Side-chain replacements in a minibinder against a bacterial formylglycine-generating enzyme family protein

The target was a bacterial protein of the formylglycine-generating enzyme family, possibly a single domain of it. Its site consisted largely of loops and strands, mixing aromatic side chains with arginines and acidic residues.

Target sequence: MLVEVPAGVIFLRDDRLGRRWHVNLPAFRLARYPVTVNDVPLTGISWHDAVALCNQMSVDAGLPVAYEISGSAVSCDWTSPGYRLPTEAEWQWACTAGTPAYRYGELDEIAWYAENSGGHAHPVGEKAANAWGLHDMLGNVWEWCWDLYDPDTYGPYRIFRGGGFDDPERSVGSTVRRRSHPTFAIEDLGFRVAQSVTA

Starting minibinder of 75 residues: KISIKEVIKAMGSLLKKMPELKFDLKRIQKKIEDDDGADIDDDEIDNFKLHLRKFVKDHPDEAAPYKDLIDRFLN

Predicted starting complex, target first:
Amino acid sequence: MLVEVPAGVIFLRDDRLGRRWHVNLPAFRLARYPVTVNDVPLTGISWHDAVALCNQMSVDAGLPVAYEISGSAVSCDWTSPGYRLPTEAEWQWACTAGTPAYRYGELDEIAWYAENSGGHAHPVGEKAANAWGLHDMLGNVWEWCWDLYDPDTYGPYRIFRGGGFDDPERSVGSTVRRRSHPTFAIEDLGFRVAQSVTA
Amino acid sequence: KISIKEVIKAMGSLLKKMPELKFDLKRIQKKIEDDDGADIDDDEIDNFKLHLRKFVKDHPDEAAPYKDLIDRFLN
Repeated sequence: MLVEVPAGVIFLRDDRLGRRWHVNLPAFRLARYPVTVNDVPLTGISWHDAVALCNQMSVDAGLPVAYEISGSAVSCDWTSPGYRLPTEAEWQWACTAGTPAYRYGELDEIAWYAENSGGHAHPVGEKAANAWGLHDMLGNVWEWCWDLYDPDTYGPYRIFRGGGFDDPERSVGSTVRRRSHPTFAIEDLGFRVAQSVTA
Repeated sequence: KISIKEVIKAMGSLLKKMPELKFDLKRIQKKIEDDDGADIDDDEIDNFKLHLRKFVKDHPDEAAPYKDLIDRFLN
């Protein structure tokens, strides 16, 4: 179940480098929830696993795949209607429903995090959605994005966003960025799918 | 209270074998060597803490000798 996300301009920043920039985003589609098993976010999967699962979901839906995978090298066909990871810009734009806010509501109402989760992931959609009907954008599990974090300094590391059920409140915000090797897999890191919209 | 420098001094050789920590550790260790860690920011510490928590959960036998150190750093 994906929602239409309107086109817009998102302002991004990297506090480590003191950089700010903005991205013009076309409209796209984003899943209401992370990918699940038995209504709980699918986790313990690497960035590579998430990419492969996106392609498998496309095949299962009769869609052309978005990713070409050759060993560890992955390229994206941004014109494909197939499922893919959101970019970091798409994720952040969607997280606060097109606003620059740190959060889209009161933390305990919108997110599972260290102080309310009991130390585990919860079924999706139990916390309040943002204005665009997206749930669990903050808290519950971290979510892989497409982007490399900083290839000059961090090589192949990919970005993940949103905070997880084991994180303190300060780590659960729309602008918080984390990174890891694309083979990293852990119990509070999953993903949600996006689709490019073509006319 | 335990600093990230003390954790890396005790566990760095073990942790650098993990591909998910390799580049973060290299960068943090460089900052420690250059200026005693003066330039290590909160984002780097928070990202390192995230990966250390996962390391403990995924590798409890390897983490066990460092349990007191890790608990004091994370809490």

The binder met this site with its second and third helices. Each round altered the working design, meaning the best so far, and was judged against it. All structures and binding outcomes were computational estimates, and none was measured.

1. K54D, in helix 3, was strongly disfavored by the calculation. The lysine had lain against target F184 and I186 and formed a salt bridge with D188, whereas the variant could not be placed reliably. Aspartate probably lost that packing and set a negative charge near D188.

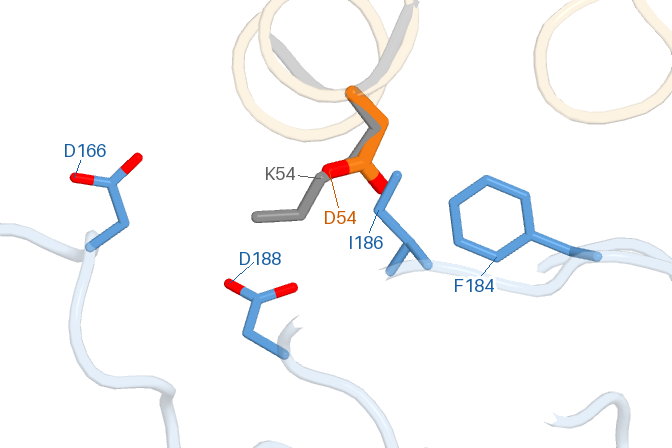
K54D laid onto the earlier pose near target D166, F184, I186 and D188, with the old side chain gray, the new orange and target residues blue. Only one of the repeated predictions is pictured each time, with dashes for its possible hydrogen bonds; the discussion ignores those that don't recur across predictions.

2. N47Y/K57R was far less likely to bind, by the model. In helix 3, N47 had fitted against target R178 and R179, hydrogen bonding to the latter's backbone, while K57 had paired with target D166 and E187. No dependable pose emerged. Tyrosine may have been too bulky, but this round did not separate the replacements.

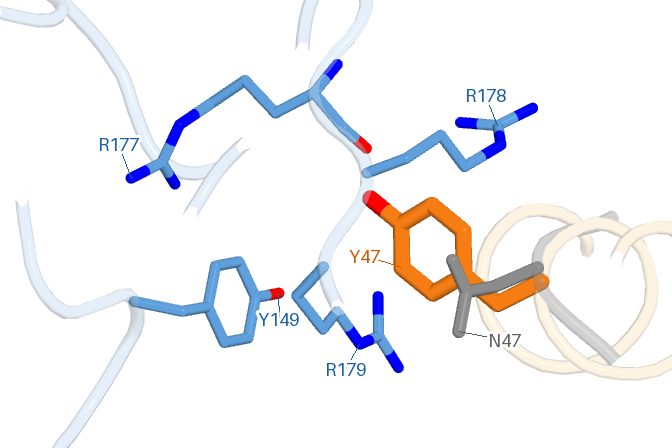
N47Y laid onto the earlier pose beside target Y149, R177, R178 and R179.

3. F23K, in helix 2, left predicted binding about the same. Lysine kept the packing against target Y154 and Y157 and the backbone hydrogen bond to Y157, but no longer touched P156. Binder L21 and K22 also lost their bonds to Y157. Lysine's long hydrocarbon stem may have partly substituted for the ring.

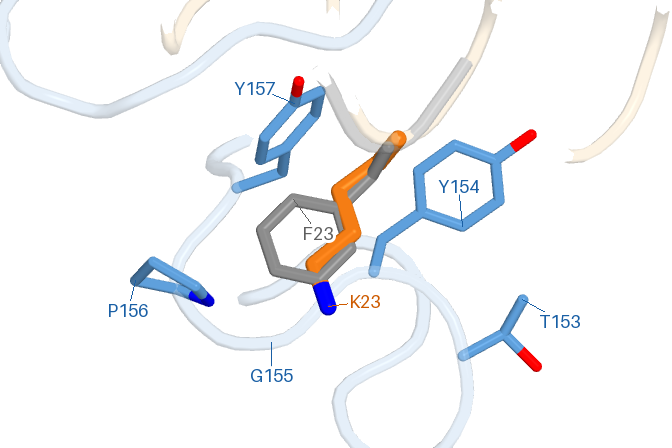
F23K with target residues T153 through Y157.

4. P19H made little difference to the calculation. This helix 2 position still rested on target H181, but traded its backbone hydrogen bond to Y157 for a bond to T183, and binder L21 lost its bond to Y157. Gain and loss perhaps balanced.

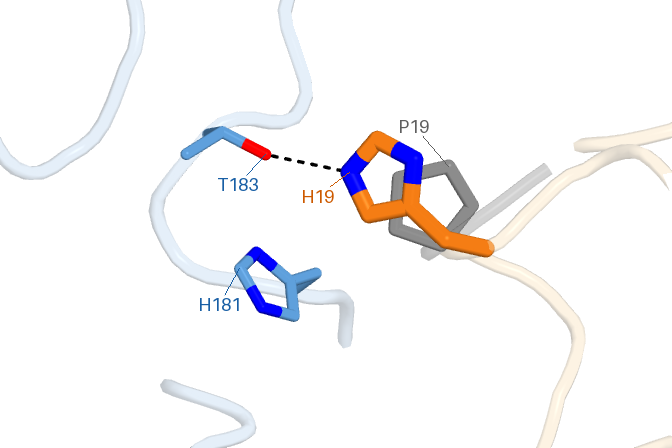
P19H with target H181 and T183.

5. The calculation strongly disfavored R53P/K54Q. R53 had only grazed target D166, whereas K54 had engaged target F184, I186 and D188, and the variant had no trustworthy placement. Proline could have distorted helix 3, and neutral glutamine could not preserve the salt bridge, so either might have been responsible.

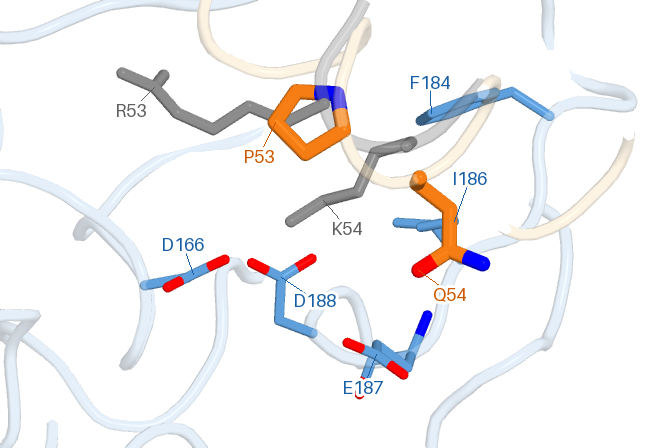
R53P/K54Q laid onto the earlier pose near target D166, F184, I186, E187 and D188.

6. N47F alone made binding much less likely, by the model. The complex became uncertain, with no clear counterpart to asparagine's contacts at target R178 and R179. A large ring unable to hydrogen bond presumably suited this close approach to the target backbone poorly.

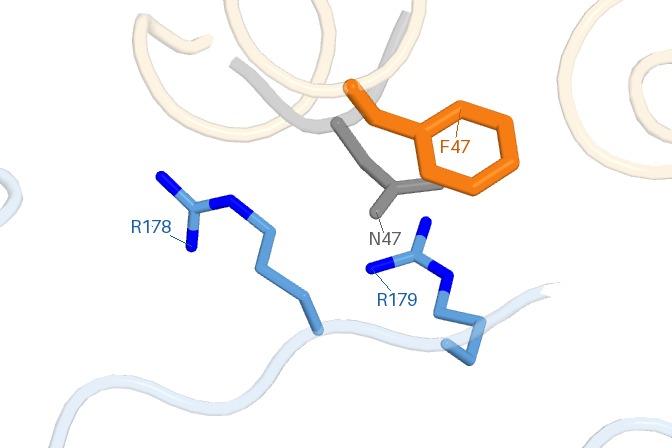
N47F with target R178 and R179.

7. R53E was neither favored nor disfavored. Arginine's marginal contact with target D166 gave way to no consistent contact, and the binder adopted a different pose. Tolerance of the reversed charge suggested a minor role for this side chain, although the altered pose complicated the comparison.

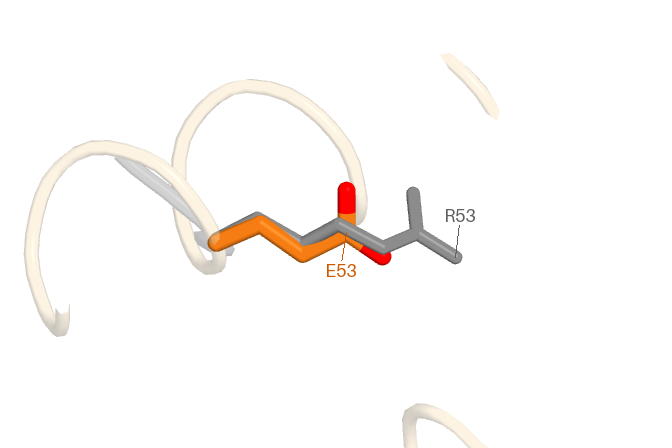
R53E with the old binder laid onto the new pose and no target residue near enough to draw.

8. P19A/H51F was heavily disfavored by the calculation. P19 had touched target H181 and Y157, while H51, in helix 3, had hydrogen bonded to target S180 and leaned on F184. The variant yielded no credible arrangement. Phenylalanine lacks histidine's hydrogen-bonding nitrogens, a plausible cause, but P19A could also have contributed.

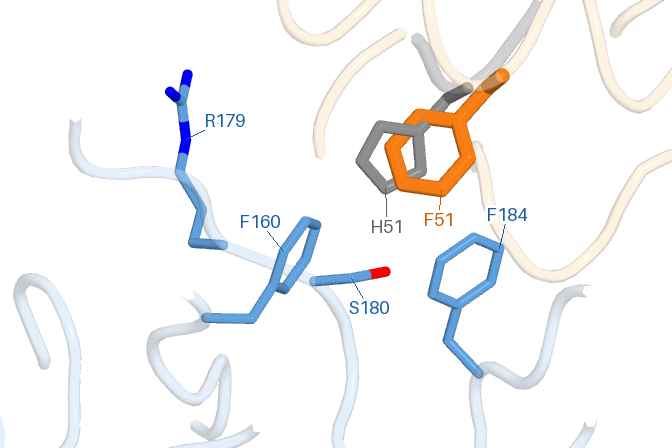
H51F with target F160, R179, S180 and F184.

9. With D24E, binding was about as likely as before, by the model. The longer acid in helix 2 retained the salt bridge to target R179 and reached Y154, while binder E44 came against target R16. These additions brought no evident advantage, and the starting sequence remained the working design.

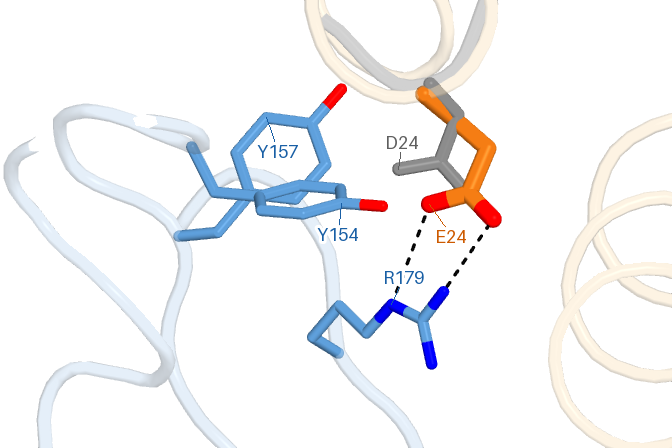
D24E with target Y154, Y157 and R179.

10. R27V was strongly favored by the calculation and entered the working design. In helix 2, arginine had contacted target T153 and hydrogen bonded to Y154, but had also held its positive charge close to target R16. Valine kept only nonpolar packing against Y154, and binder E44 gained contact with R16. Relief of charge repulsion probably outweighed the lost hydrogen bond.

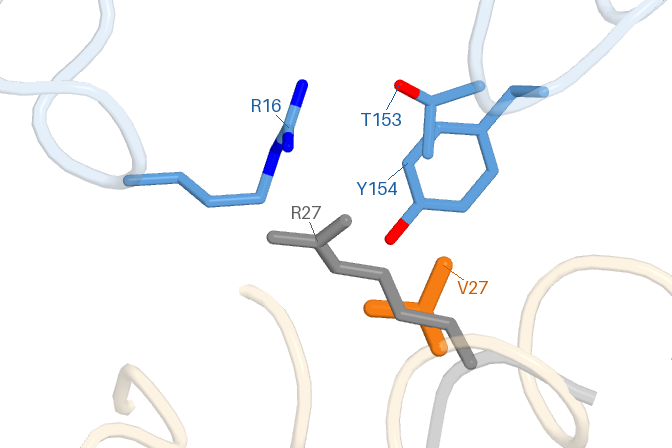
R27V with target R16, T153 and Y154.

11. By the model, E44D/L50A was far less likely to bind. In helix 3, E44 had touched target R16, and L50 had nestled among target W142, F160, F184 and I186. The variant could not be positioned with confidence. Alanine probably left that hydrophobic patch poorly covered, although the shortened acid may have shared responsibility.

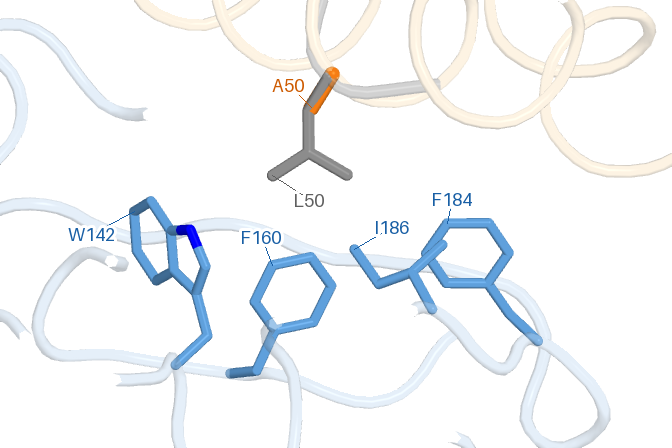
L50A laid onto the earlier pose among target W142, F160, F184 and I186.

12. The calculation disfavored E20L/N47V. In helix 2, L20 preserved glutamate's backbone bond to target Y157 and its packing against F184. V47 still touched target R178 but lost both packing and hydrogen bonding at R179. Binder K22 and F23 lost their backbone bonds to Y157, and binder D24 exchanged its R179 salt bridge for contacts with Y157. This pattern pointed to the missing asparagine amide without isolating it.

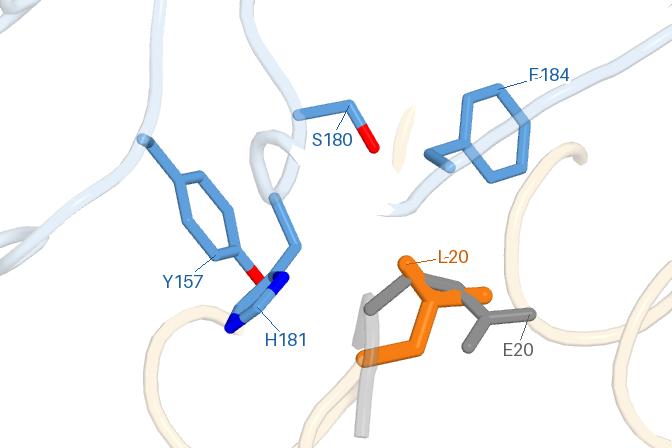
E20L with target Y157, S180, H181 and F184.

13. N47R sharply lowered the modelled likelihood of binding. No reliable pose remained once a long, positive side chain replaced the amide beside target R178 and R179. Repulsion may have contributed, but uncharged phenylalanine had also fared badly, so loss of asparagine's compact, hydrogen-bonded fit was the more general inference.

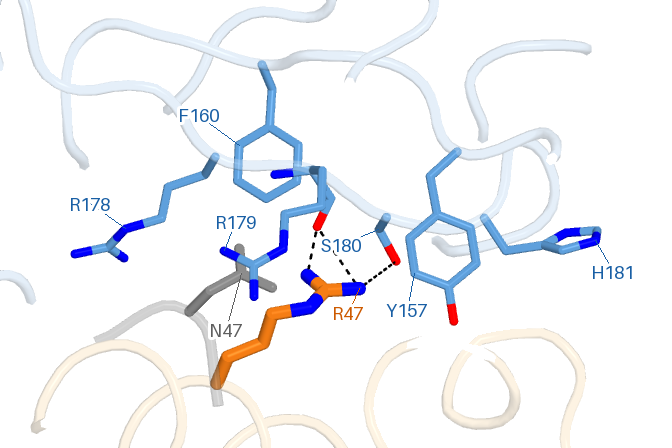
N47R with target Y157, F160 and R178 through H181.

14. L21F was more likely to bind, by the model, and was carried forward. Both leucine and phenylalanine at this helix 2 position merely brushed target Y157, and binder D24 lost its salt bridge with target R179. The contacts did not explain the improvement.

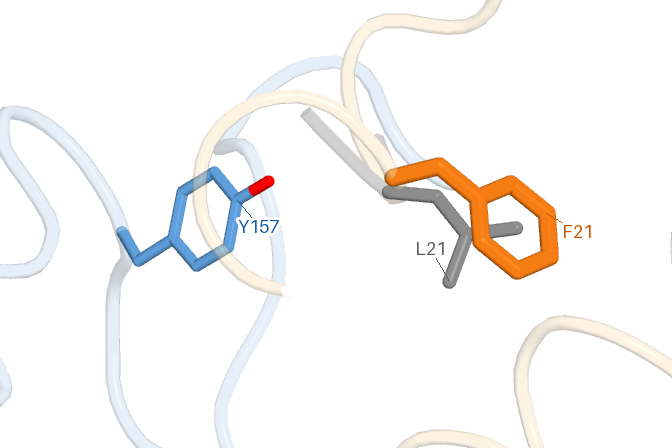
L21F with target Y157.

15. The calculation favored K22L/D41S, and both replacements joined the working design. In helix 2, position 22 went from a glancing contact with target Y157 to a backbone hydrogen bond. Loop position 41 largely withdrew from target R16, which instead packed against binder D43 and formed a salt bridge with binder E44. Binder L50 lost contact with target I186. Better pairing around R16 may have helped, but neither replacement could be credited alone.

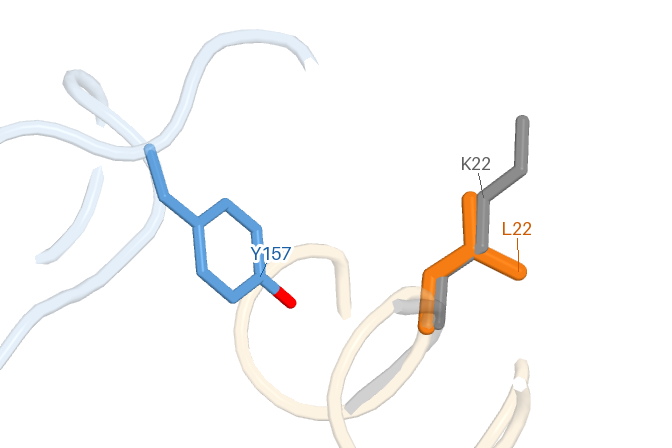
K22L with target Y157.

16. R53Y left the prediction essentially unchanged and was not retained. In the working design, R53 now formed a salt bridge with target D167. Tyrosine instead lay against target D166 and hydrogen bonded to it, so the exchange was either even or of little consequence.

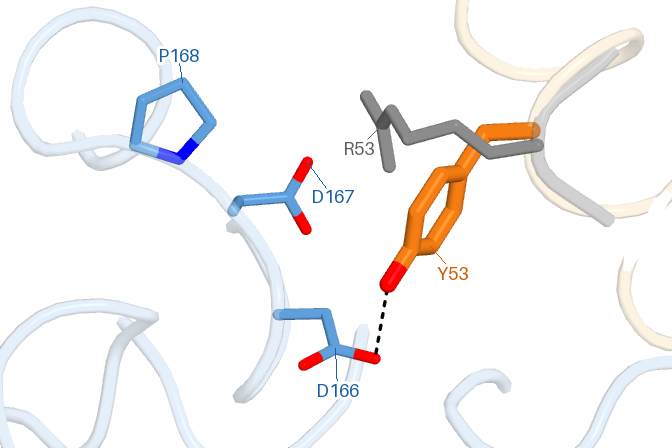
R53Y with target D166, D167 and P168.

17. R53A was about as likely to bind as the working design, by the model, and arginine stayed. Alanine gave up the salt bridge to target D167 and made no lasting contact, suggesting that interactions from this position contributed little.

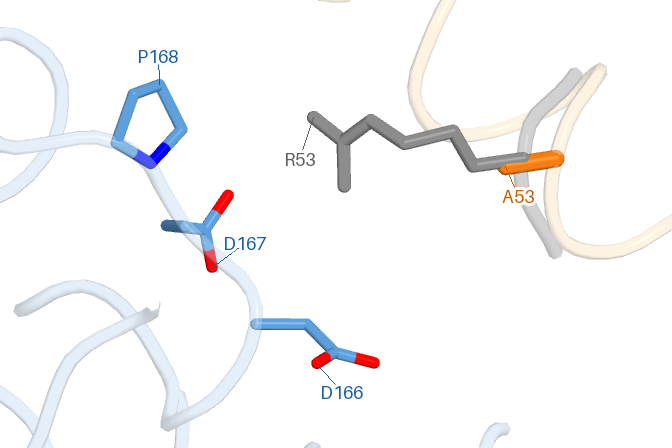
R53A with target D166, D167 and P168.

The best design overall came from round 15 and carried L21F/K22L/R27V/D41S. The calculation strongly favored it over the start, and its interface was predicted with confidence.

Final sequence: KISIKEVIKAMGSLLKKMPEFLFDLKVIQKKIEDDDGADISDDEIDNFKLHLRKFVKDHPDEAAPYKDLIDRFLN

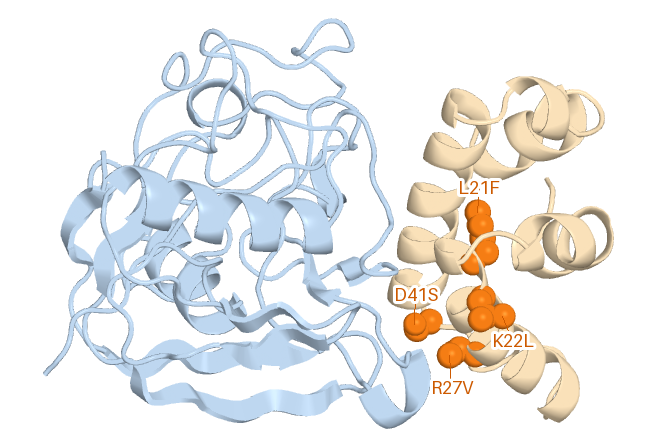
The final complex, with the target pale blue, the binder pale orange and side chains differing from the start as orange spheres.

Taken together, the predictions favored a binder anchored through helix 3. Single replacements most clearly supported a compact, hydrogen-bonding asparagine at 47, against the backbone of target R179, and a lysine at 54, spanning target F184 and I186 to reach D188. Paired replacements gave weaker support for leucine at 50 on the hydrophobic patch and histidine at 51 beside target S180. In the final model, binder D43, E44 and D46 complemented the target's arginines, and binder K57 met target D166 and E187.

Along helix 2, which held target Y157 largely through backbone bonds, the predictions favored a small nonpolar residue at 27 and phenylalanine at 21, along with leucine at 22 combined with serine at loop position 41. Binder positions 19, 23, 24 and 53 tolerated the single replacements tried. The calculations argued against positive charge at 27 near target R16, bulky residues at 47 and an acid at 54, and, less certainly, against shrinking L50 or placing proline in helix 3.